Engineer: The starting design is a 68-residue minibinder against an F5/8 type C domain-containing protein from a Chloroflexota bacterium.

Target: MSAMRKRRLDQPKTAGEASALDLTRLATVAYSSEDPAHPVEHLVDGSAGPGGSRWAAAQPDTVEHIVVEFDRPQSVTRLAYEVEETERERTQEVHVEVSNDGGKTYRRVLVQEYTFSPGGATFQREDVRLEARDISHLRLTIVPNKHGSGVATLTSLRLYS

Starting design: MRRALLISLDDGNIRRTYIYVDDDPDEYEISSDDGTLTVEVEDGEPRLRTDDRIDPDDVTVELVDVDD

This is the structural model for those sequences.
């Protein structure tokens, strides 16, 4: 880390309690589709918050998968992800599954749904404590249209050990 | 048969979370832009805690059986 860390005194500290996994060095990120303008690299490019870069599916109303394939087994204690939807009222559902056996079998550990409304809830940021020991794969399954219609998106994905 | 904590927050924007509890962990924590909540499971009973940004009356917590 070459830059000095700083914090405004009038802002609460963000949690920085766990080591982020560098997915660009530790894993291959597999994907079921991508819009060429919003490729899967945008999940891990360090952008965060509203207006950040995003991965988006190639087509609307398709169920998508993102799979983090670790080079060596990893333990994950926290999962964080973000989604921005400013133009459509829709519910997106995210399933998180893990594998200890090279992706042959998965167990589901988390399902979240979140409803977006233009002019209301337009940005989802989740940070969930998990206990996933020695996993080889972490798979996200993204249902963009549990209610409504739209394109599956994620603006960031972070895993912590 | 598996069990999950179903956590529902409805403060005008509906959010639902299933956390699978196949192992016997003591505590689950979820943070978002809407605030932080923690659910602790003690003797099969979930107990909810919220920060100042979440009205606990907007939250429902239950243990449910699921087929997955």
């Amino acid at each position: 880390m070459s830059a000095m860390r700083k914090r405004r005194l009038d802002q609460p500290k963000t949690a920085g309690e766990a080591s982020a996994l560098d997915l660009t060095r530790l894993a291959t990120v597999a994907y079921s589709s991508e819009d060429p303008a919003h490729p899967v690299e945008h999940l891990v490019d360090g952008s965060a918050g509203p207006g950040g870069s995003r991965w988006a599916a190639a087509q609307p109303d398709t169920v998508e998968h993102i799979v983090v394939e670790f080079d060596r087994p990893q333990s994950v204690t926290r999962l964080a992800y973000e989604v921005e939807e400013t133009e459509r009222e829709r519910t997106q559902e995210v399933h998180v599954e893990v594998s200890n056996d090279g992706g042959k079998t998965y167990r589901r550990v988390l399902v979240q749904e979140y409803t977006f409304s233009p002019g209301g809830a337009t940005f989802q940021r989740e940070d969930v404590r998990l206990e996933a020991r020695d996993i080889s794969h972490l798979r996200l399954t993204i249902v963009p249209n549990k209610h409504g219609s739209g394109v599956a998106t994620l603006t960031s994905l972070r895993l912590y050990s | 048969m598996r069990r999950a904590l179903l956590i529902s927050l409805d403060d005008g924007n509906i959010r639902r979370t299933y956390i699978y509890v196949d192992d016997d962990p003591d505590e689950y924590e979820i943070s978002s832009d809407d605030g932080t909540l923690t659910v602790e499971v003690e003797d099969g009973e979930p107990r909810l805690r919220t920060d100042d940004r979440i009205d606990p009356d907007d939250v429902t917590v239950e243990l449910v059986d699921v087929d997955d």

How does it sit?

Analyst: Its second strand pairs backbone to backbone with the target's Val109 to Glu113, and its third with the target's Asp127 to Arg129. All structures and outcomes here are computed, with no experimental check.

Engineer: The binder's Tyr20 lies against target Arg108 and Val109, and its Ile30 against Val128. What happens to binding with Tyr20Glu + Ile30Lys?

Analyst: Predicted binding weakens. Glu20 retains the Arg108 contact and a backbone bond to Val109. Lys30 forms a salt bridge with target Glu126, while binder Arg15 loses its own. Giving up nonpolar contact with both valines probably costs more than the charges return.

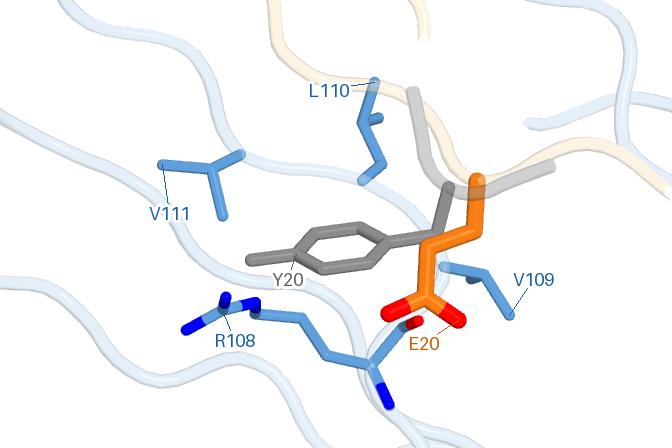
Tyr20Glu near target Arg108 to Val111, with the old side chain gray, the new one orange and target residues blue. Each close-up shows one of several predicted models, with close polar atoms joined by dashes; the text follows the consensus of the predictions, so the two can differ.

Engineer: Binder Ile14 makes a backbone bond with target Thr115, and Arg15 contacts Tyr114 and Glu126. Does Ile14Gln + Arg15Glu make a weaker binder?

Analyst: Yes, weaker in the model. Gln14 hydrogen-bonds to Tyr114 but loses the backbone bond, and Glu15 only grazes the target. Reversing the charge removes the salt bridge to Glu126, a plausible cause.

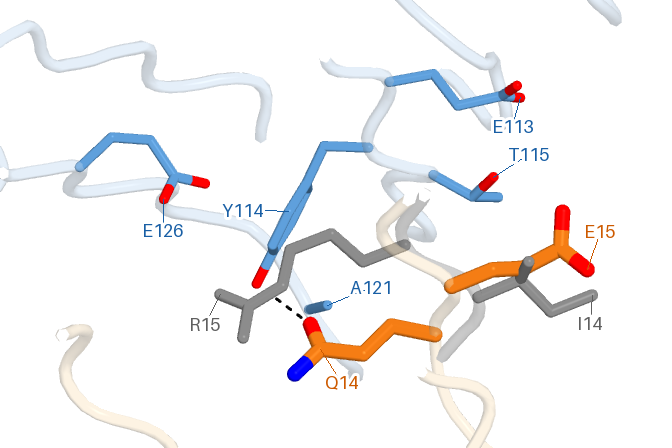
Ile14Gln + Arg15Glu near target Tyr114, Thr115, Ala121 and Glu126.

Engineer: Binder Arg2 hydrogen-bonds to target Arg108's backbone, and Arg16 has a backbone bond and salt bridge with Glu113. True or false: Arg2Trp + Arg16Phe changes binding very little.

Analyst: False; predicted binding deteriorates sharply. The model cannot place the binder reliably, so there are no new contacts to read. Aromatic rings may be poor replacements at these polar contacts.

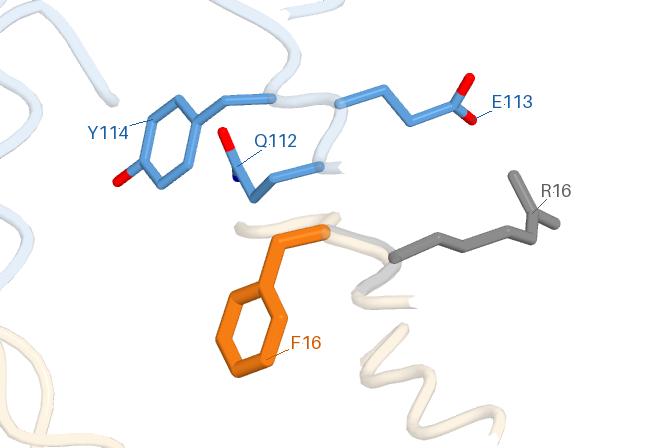
Arg16Phe near target Gln112, Glu113 and Tyr114.

Engineer: Binder Tyr18 rests on target Val111 and bonds to its backbone, while Ile30 meets Val128. Does Tyr18Ile + Ile30Met help or hurt?

Analyst: It helps predicted binding, and this becomes the working design. Ile18 lies against Gln112, and Met30 stays on Val128. The binder shifts, its second strand sliding by about a residue, so Arg15 takes over the backbone bond to Thr115 and leaves Glu126. Flexible methionine and strand-favoring isoleucine may fit better, though neither can be credited alone.

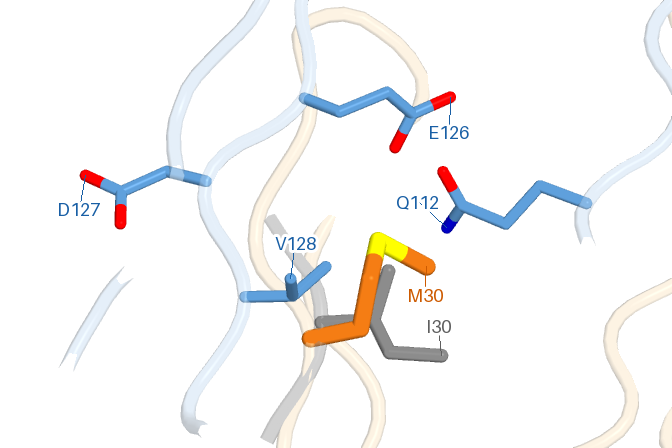
Ile30Met near target Gln112, Glu126, Asp127 and Val128.

Engineer: Binder Thr17 now pairs with target Glu113, and Ser32 brushes Arg125 and Glu126. Is Thr17Arg + Ser32Arg an improvement or a regression?

Analyst: A large predicted regression. Arg17 holds the same contacts without adding a salt bridge, and Arg32 only skims Arg125. The binder loses Met30's contact with Val128 and Ser31's backbone bond to Asp127, suggesting that the added bulk or charge unsettles the third strand.

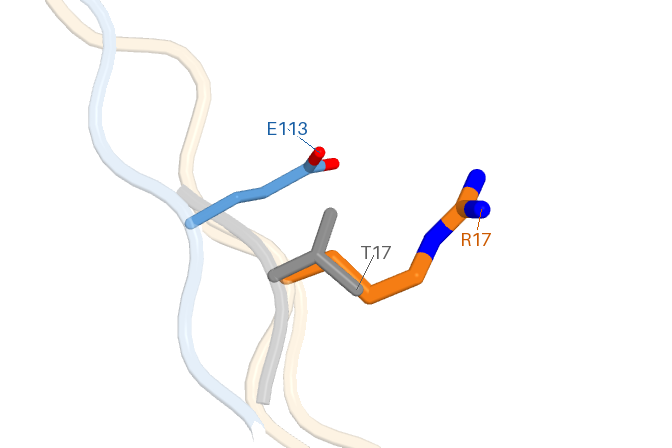
Thr17Arg beside target Glu113.

Engineer: Binder Tyr20 now leans on target Leu110, and Glu29 has only glancing contact with Val128 and Arg129. Would you expect Tyr20Thr + Glu29Asp to help engagement?

Analyst: No, it should hinder engagement badly. Neither new residue makes firm contact, and binder Asp26 ends up near target Glu131, a like charge. Threonine is probably too small to cover Leu110, and aspartate generally suits strands poorly.

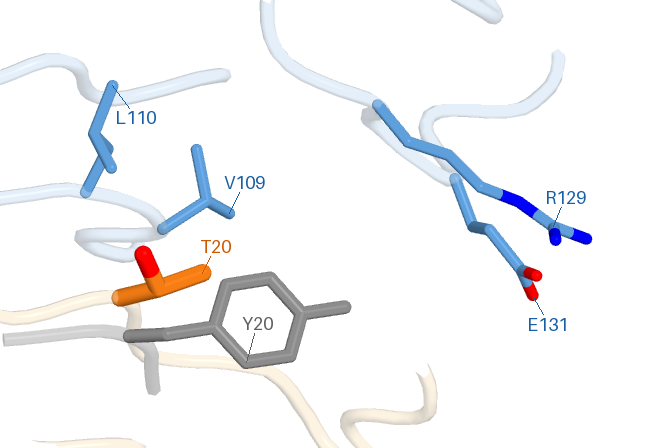
Tyr20Thr near target Val109, Leu110, Arg129 and Glu131.

Engineer: Binder Asp22 just reaches target Glu131, and Glu29 remains loosely engaged. What happens with Asp22Thr + Glu29Asn?

Analyst: Modelled binding gets weaker. Thr22 gains a hydrogen bond to Glu131, but Asn29 stays peripheral, and binder Arg2 and Asp34 lose contact with Arg107 and Tyr114, respectively. The local contacts offer no clear explanation.

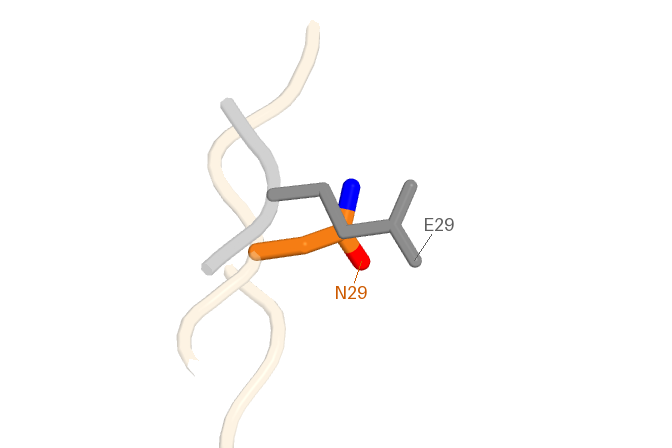
Glu29Asn, with no target residue close enough to be drawn.

Engineer: Binder Ile18 touches target Gln112, while Asp23 has no lasting partner. Could you tell me whether Ile18Val + Asp23Val weakens binding?

Analyst: Yes, it is predicted to. Val18 only brushes Leu110 and Val111, and Val23 finds no partner either. The binder moves, and its Ile19 loses its hold on Val111. Valine may be too short at position 18.

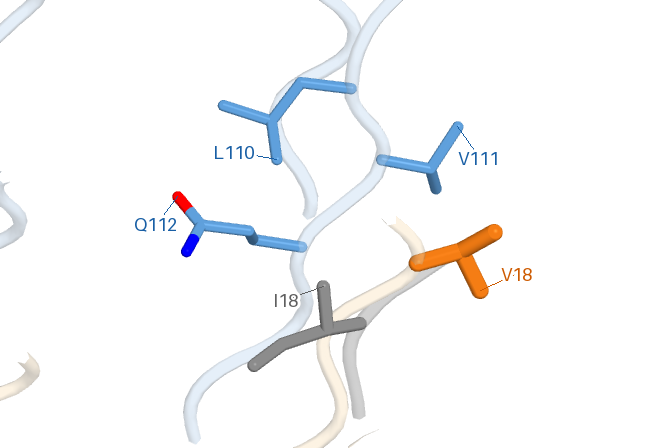
Ile18Val near target Leu110, Val111 and Gln112.

Engineer: Binder Ile19 pairs with and rests on target Val111, and Asp33 forms a salt bridge with Arg125. True or false: Ile19Leu + Asp33Asn changes binding very little.

Analyst: False; predicted binding improves, and both join the working design. Leu19 preserves the Val111 contacts. Asn33 trades the salt bridge for hydrogen bonds to the backbone of Phe123 and Arg125. An amide both donates and accepts hydrogen bonds, which may suit this strand edge, though Leu19 could also contribute.

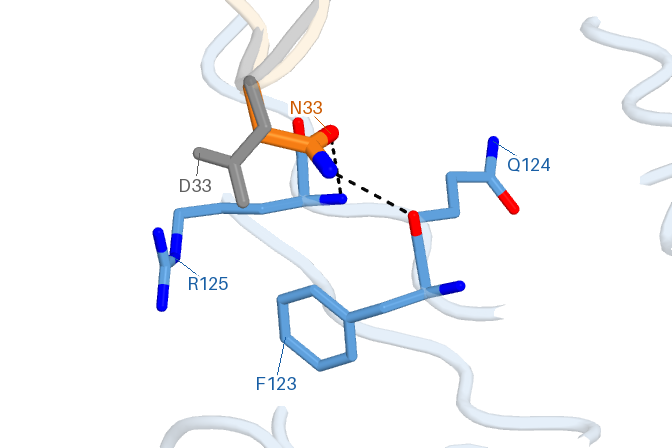
Asp33Asn beside target Phe123, Gln124 and Arg125.

Engineer: Binder Tyr20 covers target Leu110, and Val21 sits against Arg108 and Val109. Does Tyr20Ile + Val21Thr help or hurt?

Analyst: It hurts predicted binding greatly. Ile20 makes only faint contact. Thr21 bonds to the backbone of Arg108 and Val109 but loses valine's snug fit, and binder Thr17 and Leu19 loosen against Glu113 and Val111. The new polar contact apparently cannot replace the lost packing.

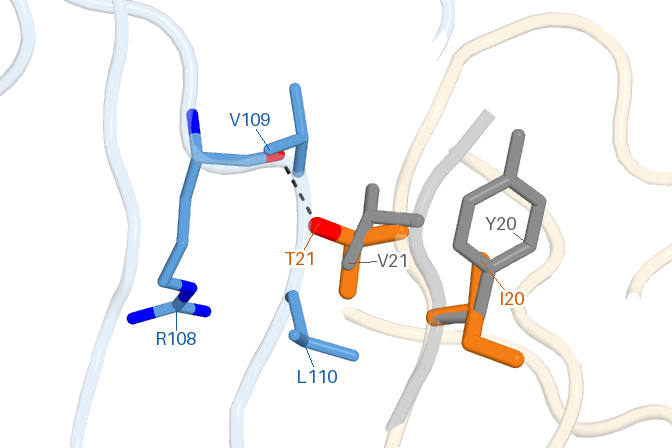
Val21Thr + Tyr20Ile near target Arg108, Val109 and Leu110.

Engineer: Binder Pro25 has no regular contact, and Glu29 still only skirts target Val128 and Arg129. Is Pro25Arg + Glu29Thr an improvement or a regression?

Analyst: A predicted improvement, and the new working design. Arg25 hydrogen-bonds to Arg129's backbone and lies along Leu130 and Glu131. Thr29 settles against Arg129 and pairs with its backbone. The second strand returns to its starting alignment, with binder Ile14 bonded to Thr115 and nestled against Tyr114 and Ala121. Arginine's reach and threonine's preference for strands could both matter.

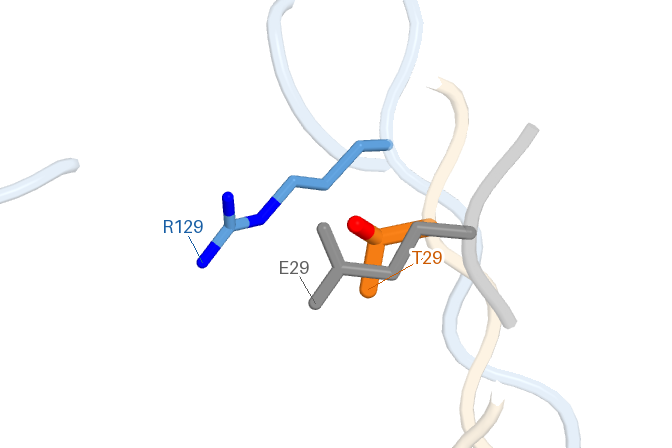
Glu29Thr beside target Arg129.

Engineer: Binder Tyr20 is back against target Arg108 and Val109, and Pro46 has no stable target contact. Would you expect Tyr20Val + Pro46Val to help?

Analyst: No, it should hinder engagement severely. Val20 holds Val109 but loses Arg108, and Val46 gains no partner. Binder Ile14 also loses its fit against Tyr114 and Ala121. The missing ring is again a suspect, although replacing proline might disturb the binder's fold.

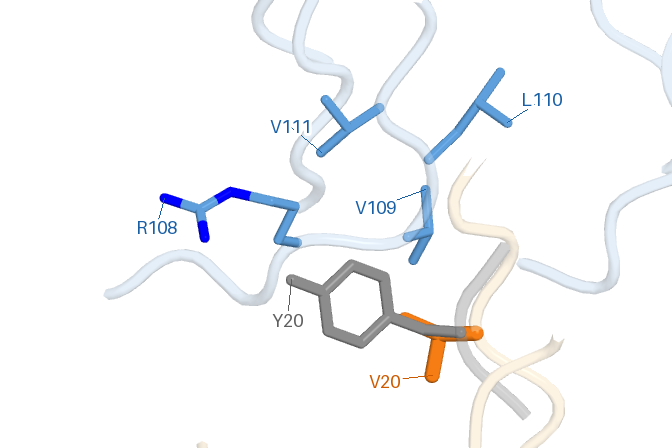
Tyr20Val near target Arg108 to Val111.

Engineer: Binder Ile14 contacts target Tyr114, Thr115 and Ala121, and Ser31 pairs with Asp127's backbone. What happens with Ile14Thr + Ser31Thr?

Analyst: Very little; predicted binding is roughly unchanged, and the working design stays. Both backbone bonds survive, and Thr14 keeps Tyr114 while losing Ala121. Threonine branches like isoleucine, which may preserve enough of the fit.

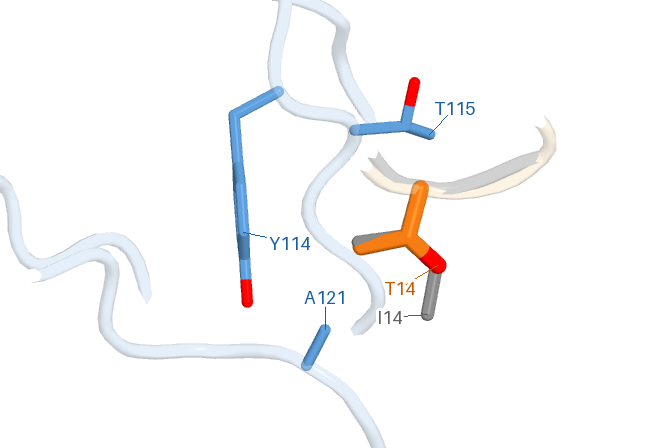
Ile14Thr near target Tyr114, Thr115 and Ala121.

Engineer: Binder Ile14 has those same partners, and Thr29 holds target Arg129. Does Ile14Tyr + Thr29Trp make a weaker binder?

Analyst: Yes, far weaker in the prediction. Trp29 keeps Arg129 and adds Arg78 and Asp127, but Tyr14 loses close contact and the Thr115 bond. Binder Arg15 loses its restored salt bridge to Glu126, and Arg25 lets go of Leu130 and Arg129's backbone. One or both rings may be too bulky.

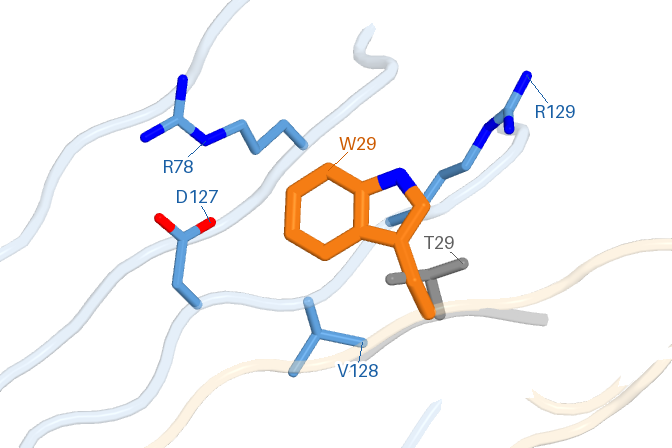
Thr29Trp among target Arg78, Asp127, Val128 and Arg129.

Engineer: Binder Leu19 now only grazes target Val109, Leu110 and Val128, while Tyr20 holds Arg108 and Val109. True or false: Leu19Met + Tyr20Phe changes binding very little.

Analyst: True, as modelled, and neither is carried forward. Met19 reaches Leu110 and Val128 without a net gain. Phe20 reproduces tyrosine's contacts, suggesting that the ring matters more than the hydroxyl.

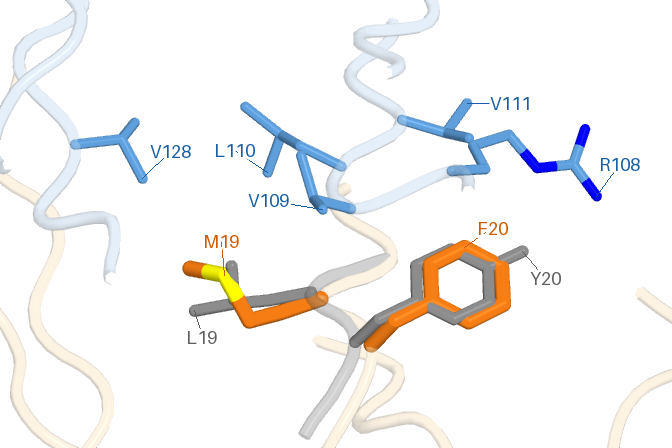
Tyr20Phe + Leu19Met near target Arg108 to Val111 and Val128.

Engineer: Binder Ile14 still sits against target Tyr114 and Ala121, and Ser31 pairs with Asp127. Does Ile14His + Ser31Asn help or hurt?

Analyst: It hurts predicted binding. Both positions keep their backbone bonds, but His14 loses Tyr114 and Ala121. The binder's Arg15 salt bridge and Thr29 backbone bond also go. Histidine may fit less well than a compact, branched side chain, though Asn31 could share responsibility.

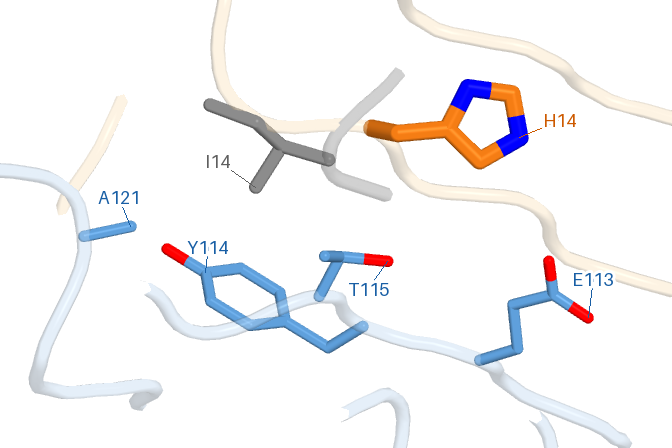
Ile14His near target Glu113, Tyr114, Thr115 and Ala121.

Engineer: Which design comes out best?

Analyst: The one carrying Tyr18Ile + Ile19Leu + Pro25Arg + Glu29Thr + Ile30Met + Asp33Asn. It is predicted to bind far better than the start, with a confidently modelled interface.

Final design: MRRALLISLDDGNIRRTILYVDDDRDEYTMSSNDGTLTVEVEDGEPRLRTDDRIDPDDVTVELVDVDD

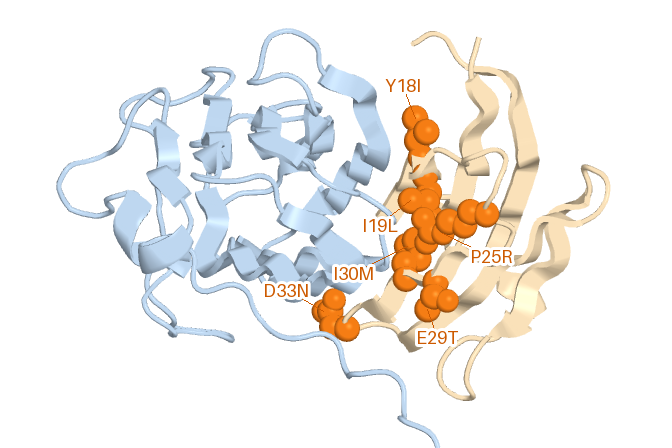
The whole final complex, with the target pale blue, the binder pale orange and side chains that differ from the start as orange spheres.

Engineer: What does this target want from a binder?

Analyst: The predictions favor backbone pairing along both target edges: binder positions 14, 16, 18 and 20 with Thr115, Glu113, Val111 and Val109, and positions 29, 31 and 33 with Arg129, Asp127 and Arg125.

Because substitutions came in pairs, side-chain preferences are inferences. On the binder, the predictions favor isoleucine or threonine at 14, isoleucine at 18, an aromatic ring at 20 and methionine at 30, against target Val128. Leucine or methionine serves at 19. The favored polar residues are Arg15 facing target Glu126, Arg25 and Thr29 at Arg129, and Asn33 at the backbone of Phe123 and Arg125.

They disfavor losing the ring at 20, shortening 18, reversing the charge at 15 and putting lysine at 30. Designs with aromatics at 2 and 16, arginines at 17 and 32, or rings at 14 and 29 also fare poorly. In these models, a new salt bridge or hydrogen bond seldom pays when packing or strand pairing is lost with it.